An aspartate on a surface helix sits in the middle of the site we are looking at today. It belongs to an RpiB/LacA/LacB family sugar-phosphate isomerase from Actinomycetes, and our binder is an antibody Fv.

Here is the target: MSNTVLLAYDPMGALLAEAVRETVEAAGRTVETAVGSGDRDYPGLAWQTAERVADGGYHSAILICGTGLGMSITANKVRGVRAARCTDAFSVEKARRNSDANVLALGAEVTAPAMARTLVETWLHHSFDSARSVPKLAEIARLERAGAVA

And here is the starting antibody: VH: EVQLVESGGGVVQPGRSLRLSCAASGFTFGDYTMHWVRQAPGKGPEWVAVIYPSGSFTHSADSVKGRFTISRDNSFNTLYLQMNSLGPEDTAVYYCARMPGTRTGYEEDNTPAFWGQGTLVTVSS VL: QSVLTQPPSVSGAPGQRVTISCTGSSSNLGNGYYVHWYQQLPGRAPKLLIFDDNERPSGVPDRFSGSKSGTSASLAITGLQTEDEAYYYCQSRQGGGSSHVFGGGTKVTVL

Structure prediction before any mutation:
Amino acid sequence: MSNTVLLAYDPMGALLAEAVRETVEAAGRTVETAVGSGDRDYPGLAWQTAERVADGGYHSAILICGTGLGMSITANKVRGVRAARCTDAFSVEKARRNSDANVLALGAEVTAPAMARTLVETWLHHSFDSARSVPKLAEIARLERAGAVA
Amino acid sequence: EVQLVESGGGVVQPGRSLRLSCAASGFTFGDYTMHWVRQAPGKGPEWVAVIYPSGSFTHSADSVKGRFTISRDNSFNTLYLQMNSLGPEDTAVYYCARMPGTRTGYEEDNTPAFWGQGTLVTVSS
Amino acid sequence: QSVLTQPPSVSGAPGQRVTISCTGSSSNLGNGYYVHWYQQLPGRAPKLLIFDDNERPSGVPDRFSGSKSGTSASLAITGLQTEDEAYYYCQSRQGGGSSHVFGGGTKVTVL
């Protein structure tokens, strides 16, 4: 399990980036900012970041844009990524514990900095521990492979 | 069934360039992170570079940073390594490789490693 | 320079057990990264032997096993056979997770 969290954001997501970075670092983890195209092209940024998480070299990624929706939709197109767009701590806990989520998506238009800190703290505090979810996650992976027919 | 076949090696003088190719078959190439790894005579392997499935991210070892560029063409199932400013320290067998991922998924195809047979690059005057 | 340290050689008679250590640091094995092991026969490319600390790929005999604790890892070969004479390398991720490092290798000699 890597100590490093990837952090990626577009111009709107920058409003939460400091709060998120500080929260990750306060938990004793390092933050690496994902390198994008340098534009506000959130799909390319989310895709690149998701591929790096799926490779397994990071603890997780946190994606931030205006709503979190576009980045989560994009990240979920990458095989091996389980992105959860969350607005509340219960959803974050369940994303980690039950769904083995490896990407958290936040929206700067939706979530204030104080709440973002709470969500990130919850994200980092929990890990997957639901044995009964394993068959469901395996089926998701199987369906993902079937949909990627070459 | 998985095959990785490297080509483009040879003998070159210091300061020159070479481009290595790796033809992949037996798996969906565009779904996989790919690596170059080299092994100097009598030494252990040294990781050289990584490229992620879409080609959107690359990273290289400090020993080759700025001189070597990894790339891929998913439509031709081919991995490349452009090697510039070659020196004697770059003499090695160069392998195209899939390397193990961390256990983050539930799909079976993110675990095994597979290396090609390698192509020899010799840098000498 | 090998970031992961392995003994240069170990030896054993047929049927015996040998172990190979792999010592890293907080930036690789100590950062929670898995260790992987490769076998390299003379003139051949390395072949995956153990992945994710202790998992065997299909076709690898159960006399090969791996373990990891802290910044150290170990490969064990029980029931040593003459075809096990080879070089063995450990490998892990390094630093931020996009970099990889290998051990310098251990030659196993079957007496």

Every structure and outcome you will see comes from a computer prediction, with no laboratory measurement behind it. Numbering runs sequentially along each chain, without a standard antibody scheme.

That aspartate is target D55, initially touched by heavy-chain T33 and Y52 and light-chain R93. We make each design from the running best and compare the two.

## Design 1

We begin with heavy-chain T28→G in CDR-H1, and predicted binding is essentially unchanged. Neither residue holds a steady contact with the target, so we keep the starting antibody.

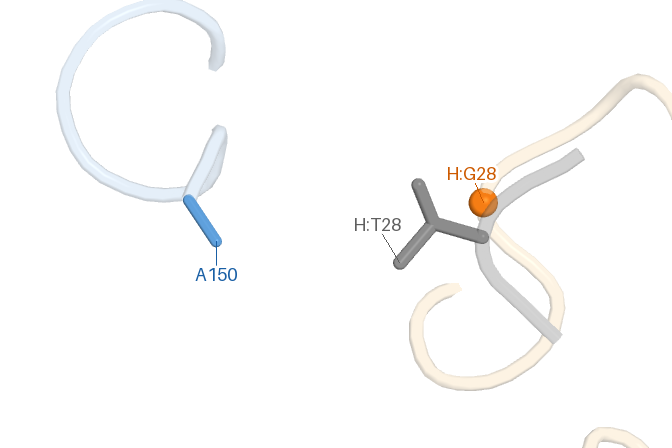
Heavy-chain T28→G with target A150, showing the old side chain in gray, the new in orange and the target in blue. These views use one predicted model apiece and draw its polar contacts as dashes; the description keeps to bonds found in a majority of the models.

## Design 2

Heavy-chain Y52→H in CDR-H2 comes with D109→A in CDR-H3, and computed binding drops sharply. The tyrosine lay against target E51, R52 and D55, while D109 had no lasting contact. The variant cannot be placed reliably, and we cannot separate the two mutations.

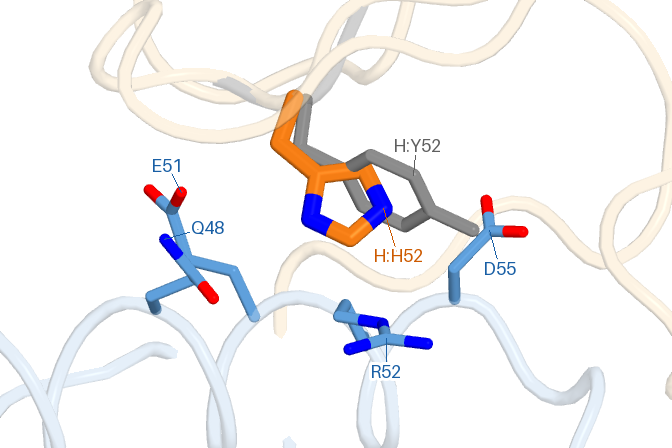
Heavy-chain Y52→H, laid onto the earlier pose, with target Q48, E51, R52 and D55.

## Design 3

Heavy-chain T102→R, in CDR-H3, is predicted to improve binding. Threonine hydrogen-bonded to the backbone of target G56. Arginine still rests on G56 and makes a backbone-to-backbone hydrogen bond with D55, which may seat the loop well enough to offset the like charge of target R82. This becomes the running best.

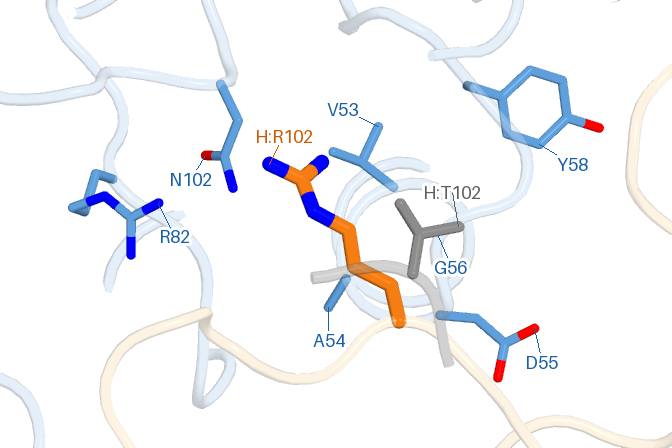
Heavy-chain T102→R with target D55, G56 and R82.

## Design 4

Light-chain R93→K and G95→L, both in CDR-L3, are expected to reduce affinity greatly. Lysine keeps the salt bridge to target D55 but loses the hydrogen bond to its backbone and shifts its packing to G56. Leucine only grazes target T4, though replacing glycine could strain the loop. Either mutation might be responsible.

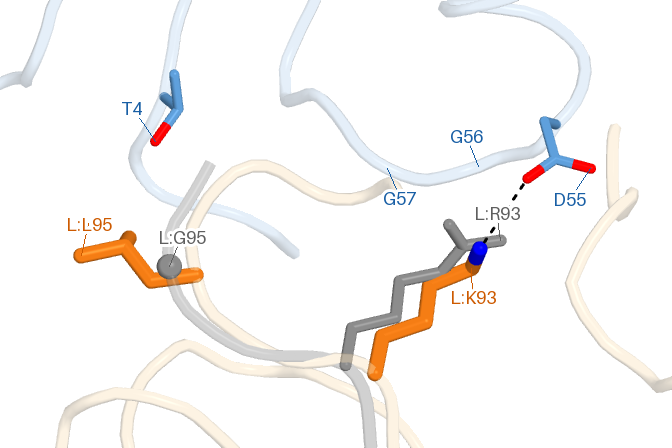
Light-chain R93→K and G95→L with target T4, D55, G56 and G57.

## Design 5

With heavy-chain T33→Y in CDR-H1 and Y106→D in CDR-H3, predicted binding is severely reduced. T33 hydrogen-bonded to target D55, while Y106 bonded to target D100 and lay on V134, L137 and A138. No dependable pose emerges, but crowding at D55 and repulsion from D100 are both plausible.

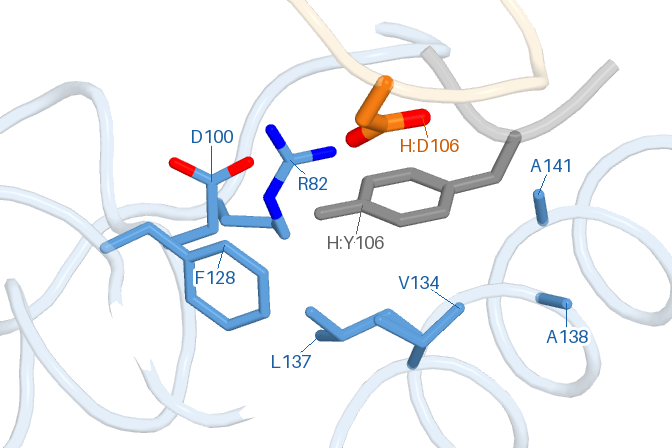
Heavy-chain Y106→D, laid onto the earlier pose, with target D100, V134, L137 and A138.

## Design 6

At the same positions, heavy-chain T33→P and Y106→K are predicted to diminish binding. Proline touches target D55 but has no hydroxyl to bond with it. Lysine finds no stable partner, even with target D100 available, so opposite charge apparently does not replace a ring on this partly greasy patch. The two losses remain entangled.

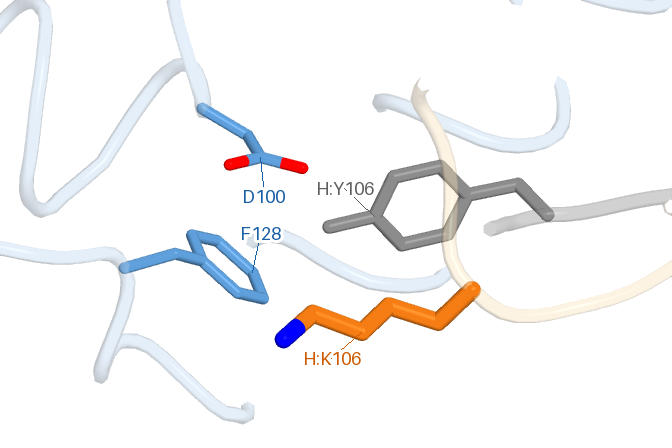
Heavy-chain Y106→K, with the old binder laid onto the new pose, and target D100 and F128.

## Design 7

Heavy-chain Y52→I leaves predicted binding about where it was. Isoleucine keeps the packing on target E51 and R52 and trades D55 for Q48. A hydrophobic side chain seems sufficient to cover the carbon stems of these polar residues. The running best keeps tyrosine.

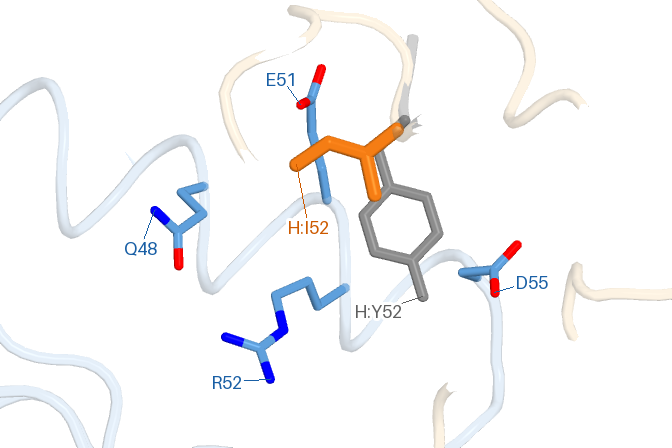
Heavy-chain Y52→I with target Q48, E51, R52 and D55.

## Design 8

Now light-chain N31→Y, in CDR-L1: computed binding goes down. Asparagine made two hydrogen bonds to the backbone of target N3, and tyrosine makes no steady contact. The target's N-terminal segment probably suits a compact polar partner.

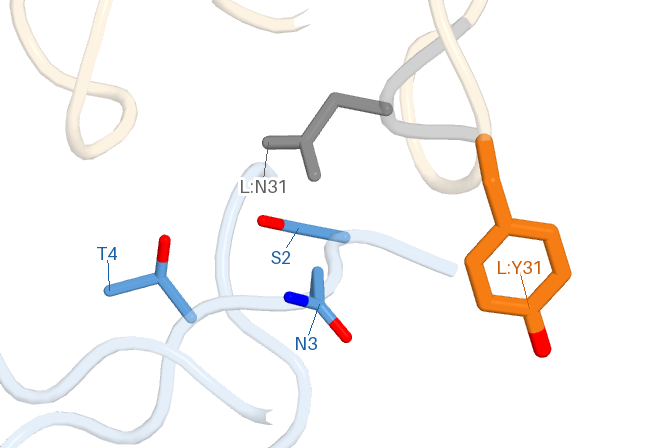
Light-chain N31→Y with target S2, N3 and T4.

## Design 9

Heavy-chain Y52→H and S56→T, both in CDR-H2, are predicted to impair binding badly. The original pair gripped the target helix, with serine hydrogen-bonding to Q48 and E51. The new pose is too uncertain to interpret, though this design shares its histidine with design 2.

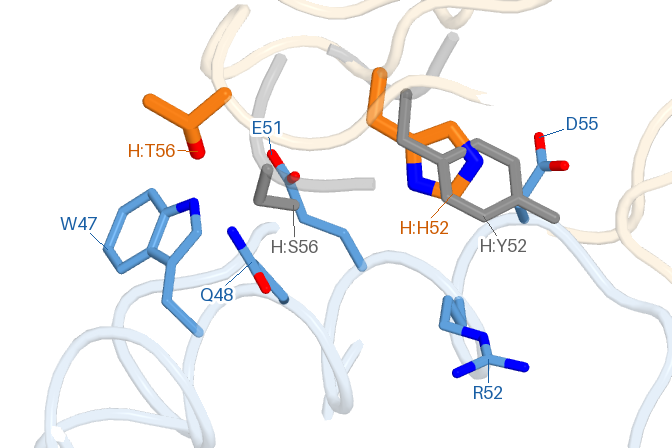
Heavy-chain Y52→H and S56→T with target W47, Q48, E51, R52 and D55.

## Design 10

Heavy-chain E107→D in CDR-H3, together with light-chain R93→H, is expected to enhance affinity. The shorter acid keeps the salt bridge to target R145. Histidine gives up arginine's bonds to target D55 and just brushes G57, while heavy-chain Y106 regains packing on target R82. These contacts do not readily explain the gain, but both mutations enter the running best.

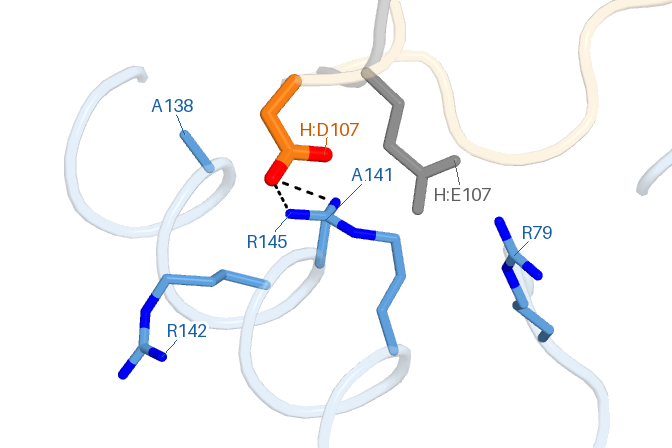
Heavy-chain E107→D with target R79, A141 and R145.

## Design 11

For heavy-chain R103→A in CDR-H3 plus light-chain Y33→L in CDR-L1, computed binding falls steeply. Both arginine and alanine merely skim target A54, R79 and G80. Leucine retains tyrosine's packing on target S2 and adds G57. The contacts leave this result unexplained.

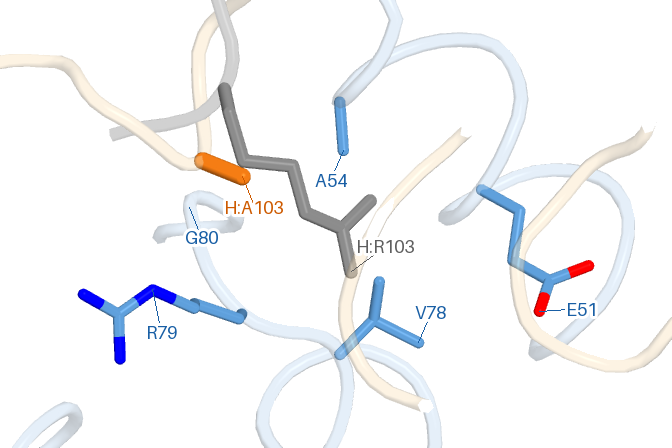
Heavy-chain R103→A with target A54, R79 and G80.

## Design 12

Light-chain N31→K and Y33→V are expected to reduce affinity substantially. Lysine loses the backbone hydrogen bond to target N3, and valine gives up S2 for a faint touch on M1. CDR-L1 appears to loosen its hold on the target's N-terminus, through either mutation or both.

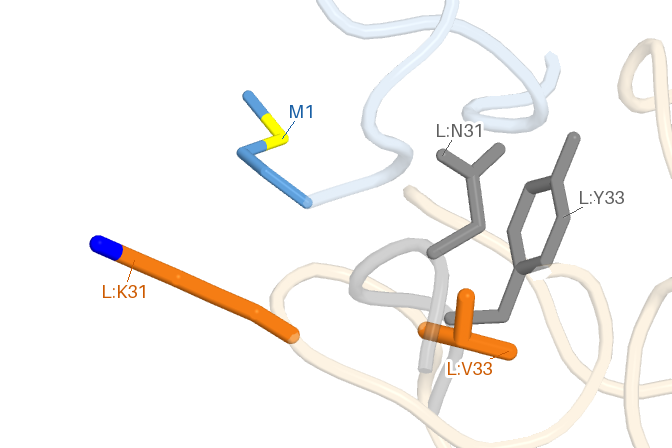
Light-chain N31→K and Y33→V, with the old binder laid onto the new pose, and target M1.

## Design 13

Heavy-chain G101→S in CDR-H3 and light-chain S98→D in CDR-L3 are predicted to boost binding. Where glycine hardly reached target D55, serine packs and hydrogen-bonds. The aspartate keeps a hydrogen bond to target Y58 and adds a salt bridge to R52, despite the like charge of nearby E32. Either addition could help, and both join the running best.

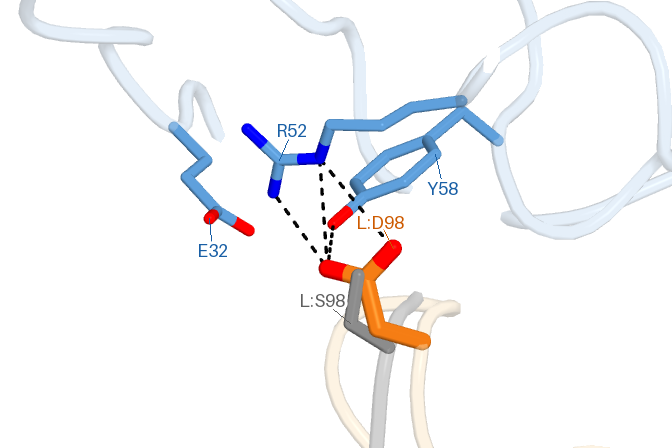
Light-chain S98→D with target E32, R52 and Y58.

## Design 14

After heavy-chain D31→G in CDR-H1, predicted binding barely moves. A salt bridge to target R79 disappears, suggesting that this pairing contributes little, perhaps because water competes for both charges. We keep the aspartate.

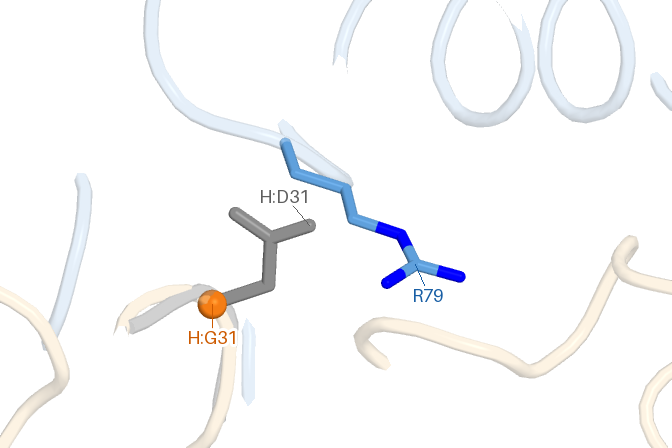
Heavy-chain D31→G with target R79.

## Design 15

Heavy-chain P53→N in CDR-H2 and R103→F in CDR-H3 leave computed binding roughly level. Asparagine weakens the contact with target E51. Arginine had by now gained hydrogen bonds and a salt bridge to target D55; phenylalanine loses these but covers A54, R79 and G80. Packing may compensate, though the mutations could mask each other. Neither is kept.

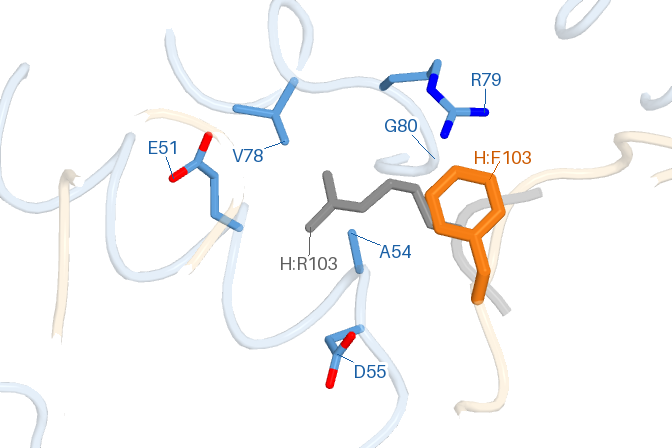
Heavy-chain R103→F with target A54, D55, R79 and G80.

## Design 16

We make heavy-chain Y52→H alone, and predicted binding is strongly reduced. Histidine still meets target E51 and R52 but loses D55, and heavy-chain S101 and R102 lose hydrogen bonds to D55 as well. Isoleucine also lacked the D55 contact, at no evident cost, so histidine's polarity is a likelier cause. This mutation may also account for designs 2 and 9.

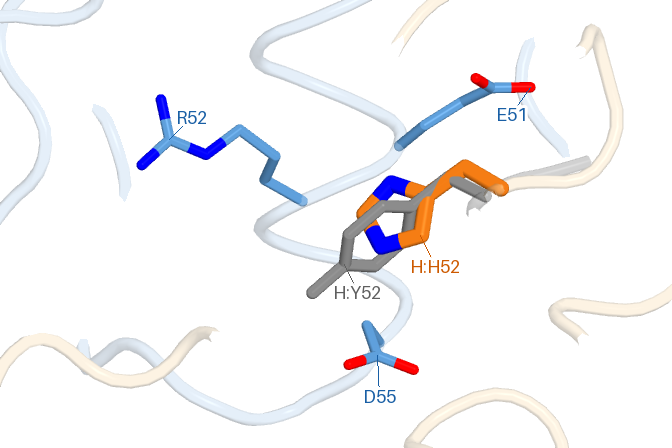
Heavy-chain Y52→H with target E51, R52 and D55.

## What the target asks for

Our overall best is design 13, carrying heavy-chain G101→S, T102→R and E107→D, and light-chain R93→H and S98→D. Its modelled interface is confident, and its predicted binding is greatly improved over the start.

Here is its sequence: VH: EVQLVESGGGVVQPGRSLRLSCAASGFTFGDYTMHWVRQAPGKGPEWVAVIYPSGSFTHSADSVKGRFTISRDNSFNTLYLQMNSLGPEDTAVYYCARMPSRRTGYDEDNTPAFWGQGTLVTVSS VL: QSVLTQPPSVSGAPGQRVTISCTGSSSNLGNGYYVHWYQQLPGRAPKLLIFDDNERPSGVPDRFSGSKSGTSASLAITGLQTEDEAYYYCQSHQGGGDSHVFGGGTKVTVL

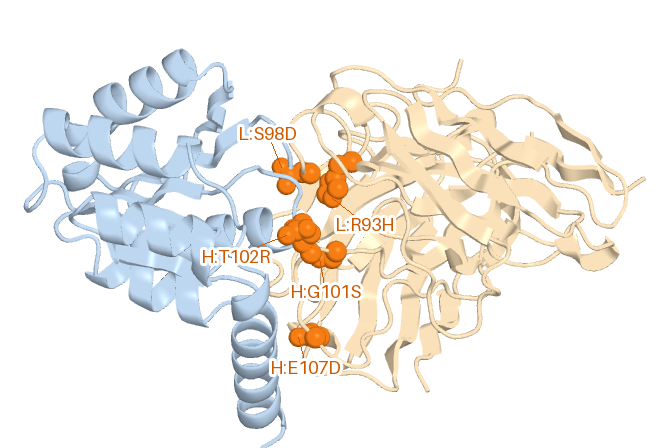
The whole final complex, with the target pale blue, the binder pale orange and side chains that differ from the start as orange spheres.

The predictions favor surrounding target D55 with hydrogen bonds, here from the small hydroxyls of heavy-chain T33 and S101 and the backbone of R102. Along the same helix, they favor tyrosine or isoleucine at heavy-chain 52, covering target E51 and R52.

Further out, they favor tyrosine at heavy-chain 106, spanning target D100 and L137, and light-chain N31 and Y33 against the target's N-terminus. Acids at heavy-chain 107 and light-chain 98 complement target R145 and R52, although each arrived alongside another mutation. Heavy-chain 28 and 31 look forgiving.

The clearest things to avoid are histidine at heavy-chain 52 and tyrosine at light-chain 31. With less certainty, since these were only tested in pairs, the predictions also discourage a charge at heavy-chain 106, replacing heavy-chain T33, and shrinking light-chain Y33.